User: The target is DNA polymerase V from Acidobacteriaceae: METPLDLTEFLIENKAATFLMRVEGDSMKDAGIHDGDLLVVDRSAKPVNGSVVVVAVNGEYTVKRLRRGPDCVWLDPANPRYQPLRVSVGEDLHVFGVVKHAIHTMR

The starting antibody Fv, numbered sequentially along each chain, is: VH: QVQLQQPGAELVQPGTSVRLSCKASGYNFINSSVHWVKQRPGQGLEWIGEIAVYAGYVNYNEKFKTKATLTVDKSSSTAYMQLSSLTSEDSAVYYCTRESIVLDAFDYWGQGTLVTVSA VL: DIQMTQSPASLSASVGETVTITCRASGNIDYYLAWYQQKQGKSPQLLVYNAKYLLDGVPSRFSGSESGTQYSLKINSLQPEDFGSYYCQHQYSYPLTFGSGTKLELK

Predicted structure:
Amino acid sequence: METPLDLTEFLIENKAATFLMRVEGDSMKDAGIHDGDLLVVDRSAKPVNGSVVVVAVNGEYTVKRLRRGPDCVWLDPANPRYQPLRVSVGEDLHVFGVVKHAIHTMR
Amino acid sequence: QVQLQQPGAELVQPGTSVRLSCKASGYNFINSSVHWVKQRPGQGLEWIGEIAVYAGYVNYNEKFKTKATLTVDKSSSTAYMQLSSLTSEDSAVYYCTRESIVLDAFDYWGQGTLVTVSA
Amino acid sequence: DIQMTQSPASLSASVGETVTITCRASGNIDYYLAWYQQKQGKSPQLLVYNAKYLLDGVPSRFSGSESGTQYSLKINSLQPEDFGSYYCQHQYSYPLTFGSGTKLELK
Repeated sequence: METPLDLTEFLIENKAATFLMRVEGDSMKDAGIHDGDLLVVDRSAKPVNGSVVVVAVNGEYTVKRLRRGPDCVWLDPANPRYQPLRVSVGEDLHVFGVVKHAIHTMR
Repeated sequence: QVQLQQPGAELVQPGTSVRLSCKASGYNFINSSVHWVKQRPGQGLEWIGEIAVYAGYVNYNEKFKTKATLTVDKSSSTAYMQLSSLTSEDSAVYYCTRESIVLDAFDYWGQGTLVTVSA
Repeated sequence: DIQMTQSPASLSASVGETVTITCRASGNIDYYLAWYQQKQGKSPQLLVYNAKYLLDGVPSRFSGSESGTQYSLKINSLQPEDFGSYYCQHQYSYPLTFGSGTKLELK
């Protein structure tokens, strides 16, 4: 089935604000994001509760699921071996972009 | 604690450029972004754009894309906005501000820099 | 782009009165709406985040509410320090936009 897709048009809503990033590690494996995957990251989208996001933590980019609490934001891994990171009022943390797709190369 | 320090005023001539500074302290600047907001006298607030400090990537309001250039200096924890080809429409107070991911709002503001473009 | 239509543009009231300021979003912004107070000659200050939650230190006479795409800031029993300008603002999507403002003046 059927009509060939233009991969760029299918995956990328805003070319100027979209980045491709390579995943290192397994902290999001239970969300279907594996080591070596290519992420399609959209910087024109504001993150919402439940978004998979790229955030800068201690000068490094990491991938987490954003979860809003009443007085904080949690950055949850999708791997029970890793711990959530709590961001409280007063501590600032910028979301680089929202992950729209993960491209897993079959081998 | 969290502070965004801006110079109070800049007097400039039409057709020139000016670079406004915003020095941050009291929080992890590298992990953050800086927003800029314009307010003309007797008028409301306009969002100019945002710069992500670590990547240096900028989201501009399309209205300001050719007027403003946002940069950062990570080593001095300072954000900059350059305004080019100044006209009287650029006379305004310019704020830098920080977005809180927790609040989804601008929780700390600089005092603003009053830019006056002489006639 | 999502526009915020704020009303009224100006409002005269006496100390002790109750006033309501409204903003209507031109599209869905969910709960990503903030209210700011700006006193003359000063920077804006955050009052309400996520449509209805008061920032710590904001008096309980302030309240925010939402219904569909309409958002309201209510100030019960006005105090002398409440006079100034008020702005709504959304952070749902880029570009971020403010309402045109409401100047609240002593009658």

Advisor: All structures and binding changes here are computed predictions, unconfirmed by measurement.

User: L:Gln91, in CDR-L3, only grazes the target's Lys46. Does L:Q91R weaken or strengthen binding?

Advisor: Neither; predicted binding is steady, so the baseline stays. The arginine's backbone hydrogen-bonds to Lys46, but two positive charges now sit close together, perhaps cancelling the gain.

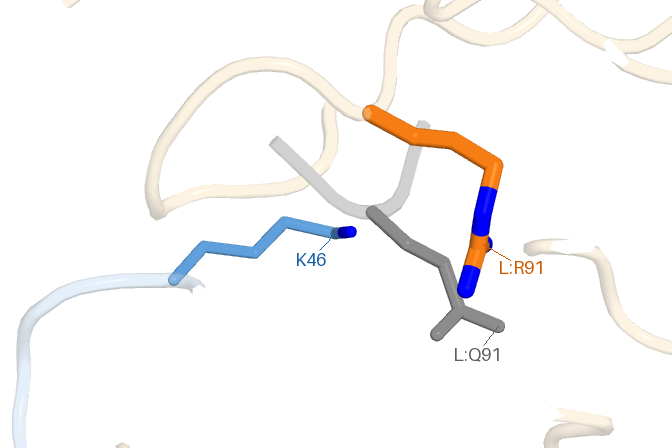
L:Q91R beside Lys46, with the old side chain gray, the new one orange and the target blue. Only one of the repeated predictions is pictured each time, with dashes for its possible hydrogen bonds; the discussion ignores those that don't recur across predictions.

User: H:Tyr57, in CDR-H2, rests on the target's Phe19 and Arg43, and L:Tyr94, in CDR-L3, on its Ser44 and Lys46. After H:Y57R+L:Y94D, how well does the antibody bind?

Advisor: Far less well, by prediction, and the mutant has no reliable placement. Losing both rings may remove important packing, and arginine could repel Arg43, but the swaps' effects cannot be separated.

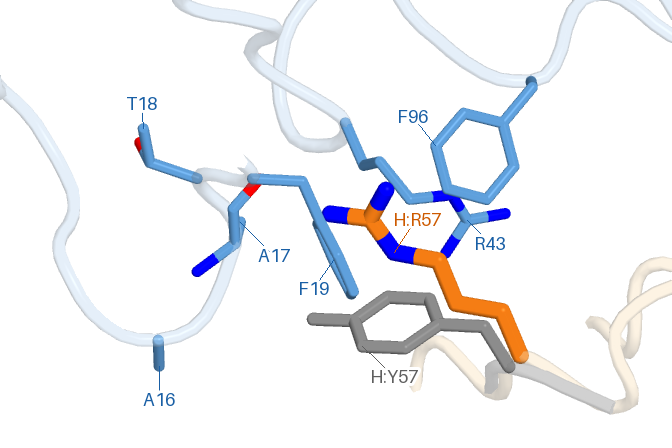
H:Y57R on the earlier pose, near target residues Phe19 and Arg43.

User: Claim: H:Y57N alone, replacing that ring against Phe19 and Arg43, binds about as well as the baseline. True or false?

Advisor: False; it is predicted to bind worse, with an uncertain pose. Small, polar asparagine probably cannot cover the surface that a ring does.

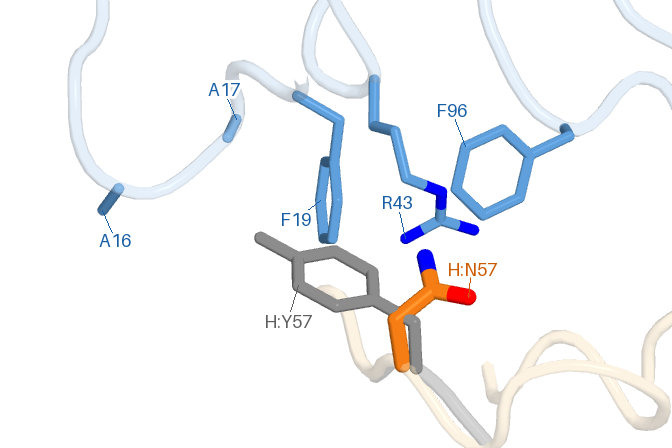
H:Y57N on the earlier pose, near target residues Phe19 and Arg43.

User: H:Asn31, in CDR-H1, hydrogen-bonds to the backbones of the target's Asn58 and His94. L:Tyr32, in CDR-L1, lies against its Val48. Can you tell me whether H:N31Y+L:Y32E improves or worsens binding?

Advisor: It improves predicted binding and becomes the baseline. The pose shifts: H:Tyr31 packs against His94 and keeps a backbone hydrogen bond to it, L:Glu32 brushes the target's Arg68, and packing on its Asp92 is lost. The new ring and the acid near arginine may both help, but neither is isolated.

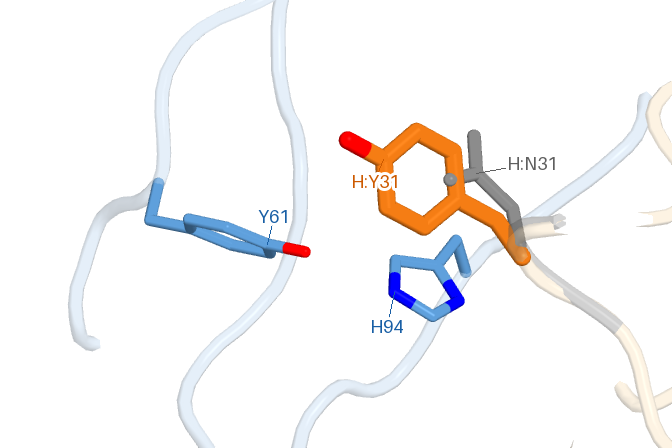
H:N31Y near target residues Tyr61 and His94, with the old binder laid onto the new pose.

User: L:Gln91 now hydrogen-bonds to Lys46, while L:Tyr92 skims Lys46 and Val48. Could L:Q91Y+L:Y92N cost the antibody some grip?

Advisor: Yes, the predicted grip loosens greatly, and no dependable pose emerges. A bulky ring at L:91 may disrupt the bonding to Lys46, though L:Y92N could also be responsible.

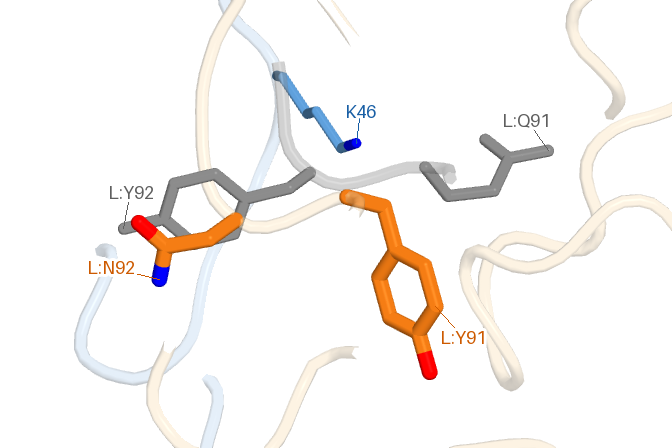
L:Q91Y+L:Y92N beside the target's Lys46.

User: In CDR-H2, H:Ala52 has no lasting contact, and H:Ala55 sits against the target's Phe19 and Arg43. If H:A52I+H:A55S were made, would binding suffer?

Advisor: Yes, predicted binding would suffer. The isoleucine only grazes Arg43 and His94, and the serine only grazes Arg43. The added bulk seems to buy little packing while alanine's is lost, though either swap could be the cause.

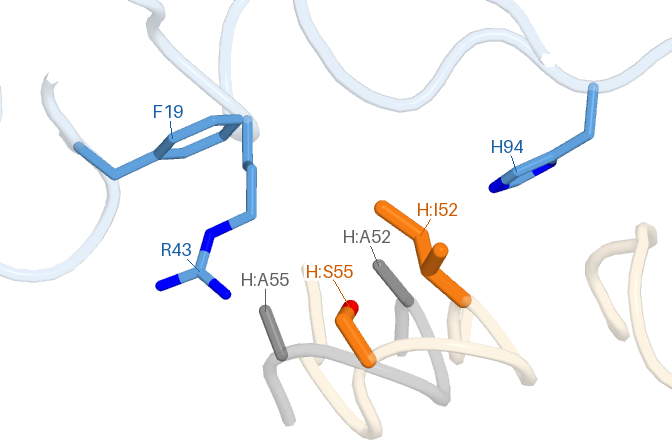
H:A52I+H:A55S near target residues Phe19, Arg43 and His94.

User: L:Asn50, in CDR-L2, lightly touches the target's Gly69 and Pro70. Does L:N50P weaken or strengthen binding?

Advisor: It sharply weakens predicted binding, leaving the placement uncertain. Such light contacts don't explain that; proline, rigid and lacking a backbone NH, may distort the loop.

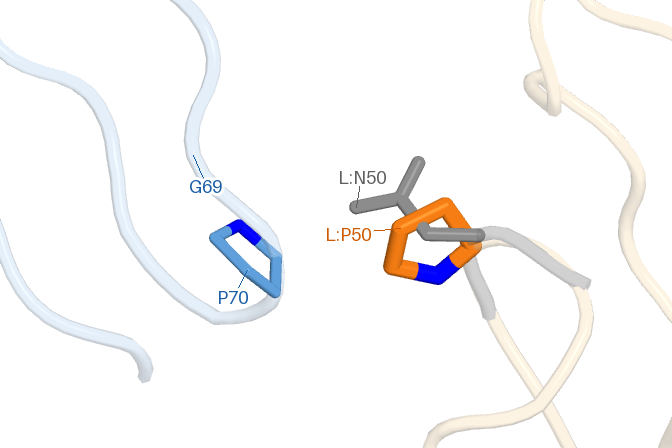
L:N50P on the earlier pose, near target residues Gly69 and Pro70.

User: H:Tyr54, in CDR-H2, brushes Arg43, and L:Tyr94 leans on Lys46. After H:Y54L+L:Y94D, how well does the antibody bind?

Advisor: It is expected to bind far less well, with no trustworthy pose. Both mutants containing L:Y94D fare badly, suggesting that an acid cannot replace the ring against lysine, although each carries another swap.

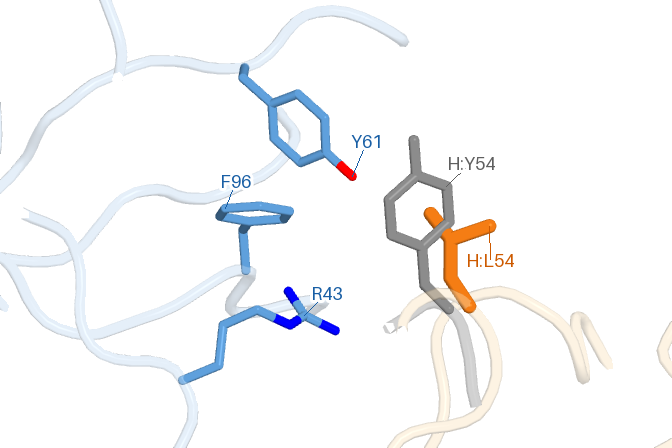
H:Y54L on the earlier pose, near target residues Arg43, Tyr61 and Phe96.

User: L:Tyr94 and L:Leu96 both press against Lys46. Claim: L:Y94G+L:L96V and the baseline bind about equally. True or false?

Advisor: False; the mutant is predicted to bind far worse and cannot be placed reliably. Both side chains shrink, probably stripping the packing from lysine's long hydrocarbon stem.

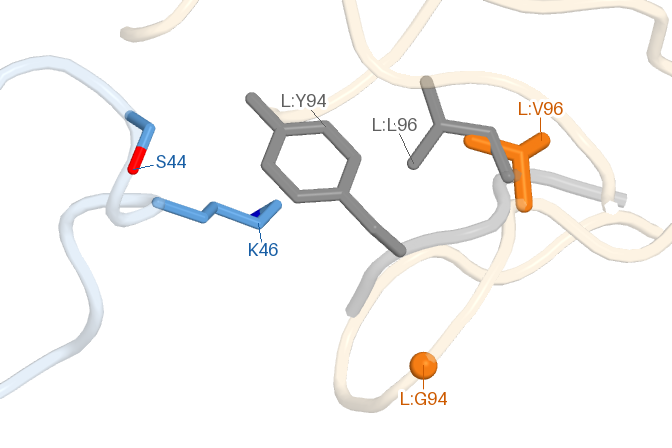
L:Y94G+L:L96V near target residues Ser44 and Lys46.

User: H:Ala55 contacts Phe19 and Arg43. H:Tyr57 now hydrogen-bonds to the target's Asn14 and lies across its Ala16, Ala17 and Ser44. Does H:A55S+H:Y57W improve or worsen binding?

Advisor: It improves predicted binding, giving a new baseline. Tryptophan leaves Asn14 but covers Ala16, Ala17, Arg43 and Ser44, while serine just brushes Arg43. The broad ring plausibly suits this patch, though its contribution isn't isolated.

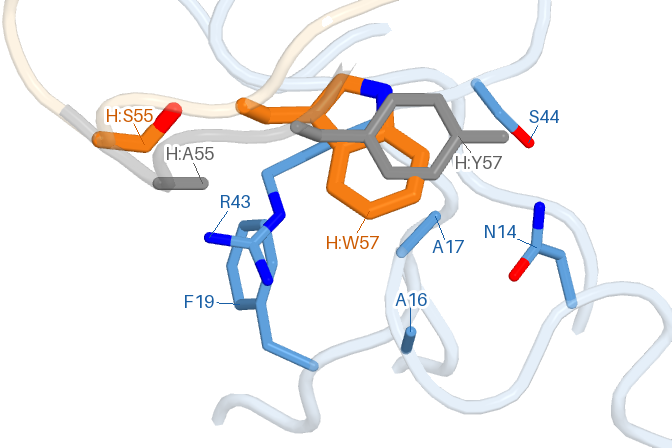
H:A55S+H:Y57W near target residues Ala16, Ala17, Arg43 and Ser44.

User: H:Trp57 covers that patch, and H:Asp104, in CDR-H3, forms salt bridges with Lys46 and Arg68. Could H:W57F+H:D104N cost some grip?

Advisor: No, the predicted grip tightens, and this becomes the baseline. Phenylalanine still covers Ala17, Arg43 and Ser44. Asparagine rests on Arg68 without the salt bridges, and H:Val102 gains packing on the target's Val87. The contacts don't clearly explain the gain, but those bridges appear dispensable here.

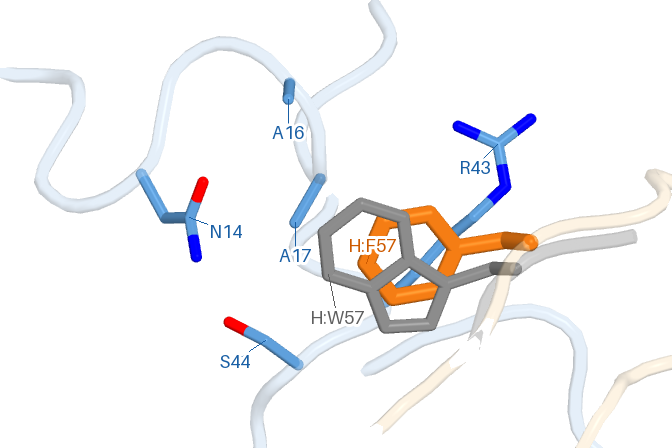
H:W57F near target residues Ala17, Arg43 and Ser44.

User: H:Ser55 makes only glancing contact with Arg43. If H:S55D were made, would binding suffer?

Advisor: No, predicted binding would actually improve, so the baseline takes this swap. Aspartate forms a salt bridge with Arg43, which likely outweighs some lost packing on the target's Ser44 and Phe96.

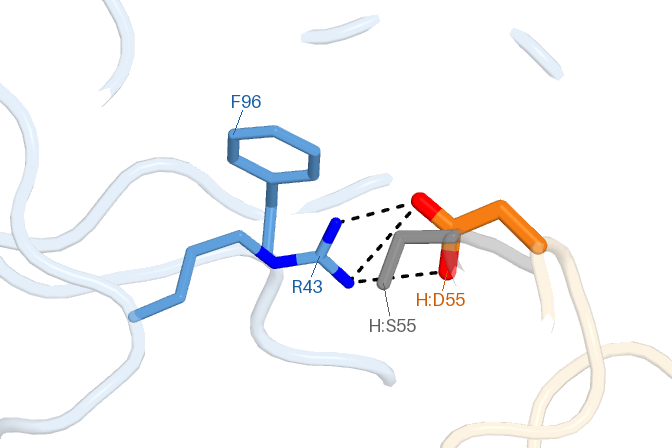
H:S55D near target residues Arg43 and Phe96.

User: H:Tyr31 rests against His94. Does H:Y31W weaken or strengthen binding?

Advisor: Neither; predicted binding holds steady, and tyrosine stays. Tryptophan also reaches the target's Ala56, Gly59 and Tyr61, to no evident benefit. Either ring may cover His94 well enough.

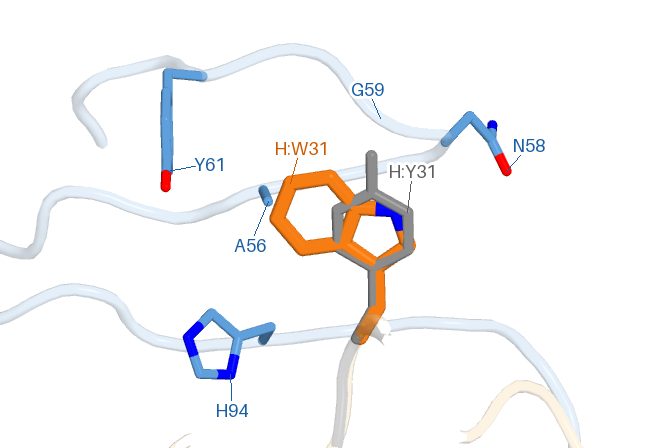
H:Y31W near target residues Ala56, Gly59, Tyr61 and His94.

User: H:Asp55 has its salt bridge with Arg43. After H:D55H, how well does the antibody bind?

Advisor: Less well than the baseline, by prediction. Histidine packs against Arg43 and hydrogen-bonds to the backbone of Phe96, but these contacts apparently cannot replace the charge pair.

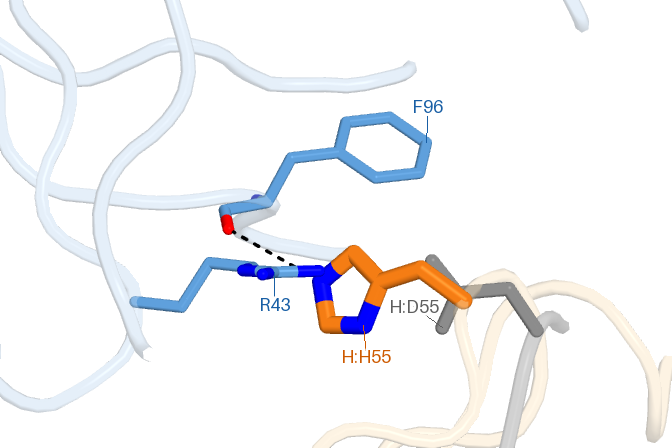
H:D55H near target residues Arg43 and Phe96.

User: H:Asp55 pairs with Arg43. L:Glu32 now pairs with Arg68, touches Val48 and hydrogen-bonds to the backbone of the target's Asn49. Claim: H:D55S+L:E32Q and the baseline bind about equally. True or false?

Advisor: False; predicted binding is worse. Both salt bridges vanish, leaving only faint contacts at these positions. Serine already trails aspartate at H:55, so the cost of L:E32Q itself is unclear.

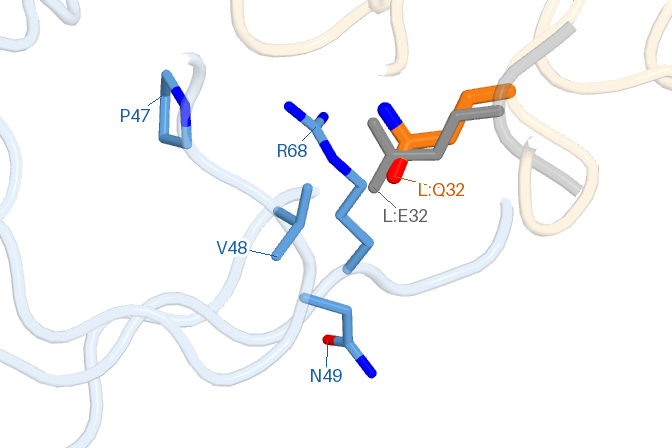
L:E32Q near target residues Pro47, Val48, Asn49 and Arg68.

User: Which design is best overall?

Advisor: The one carrying H:N31Y+H:A55D+H:Y57F+H:D104N+L:Y32E, which has a confidently modelled interface and is predicted to bind far better than the start: VH: QVQLQQPGAELVQPGTSVRLSCKASGYNFIYSSVHWVKQRPGQGLEWIGEIAVYDGFVNYNEKFKTKATLTVDKSSSTAYMQLSSLTSEDSAVYYCTRESIVLNAFDYWGQGTLVTVSA VL: DIQMTQSPASLSASVGETVTITCRASGNIDYELAWYQQKQGKSPQLLVYNAKYLLDGVPSRFSGSESGTQYSLKINSLQPEDFGSYYCQHQYSYPLTFGSGTKLELK

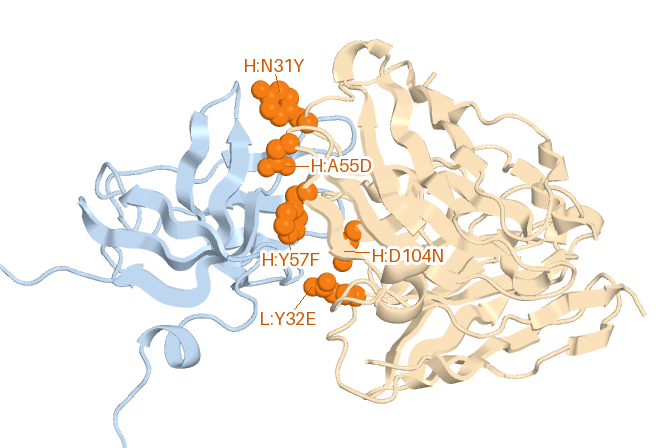
The final complex, with the target pale blue, the binder pale orange and the changed side chains as orange spheres.

User: What does this target want from a binder?

Advisor: The predictions favor acids facing its arginines: aspartate at H:55 for Arg43 and, less certainly, glutamate at L:32 for Arg68. They favor aromatic rings at H:57, over Ala17, Phe19 and Arg43, and at H:31, against His94, where tryptophan does no better than tyrosine.

The target's Lys46 is held by a salt bridge from H:Glu99, a hydrogen bond from L:Gln91 and packing from L:Tyr94 and L:Leu96. H:Val102 supplies nonpolar contact with its Cys72, Val87 and Val89. H:Glu99 and H:Val102 are never varied, so their importance is inferred. Not every charge pair is needed, since neutral asparagine serves at H:104.

The predictions disfavor asparagine at H:57, serine or histidine in place of H:Asp55, and proline at L:50. On the evidence of paired swaps only, they also disfavor removing the L:Tyr94 ring or putting one at L:91.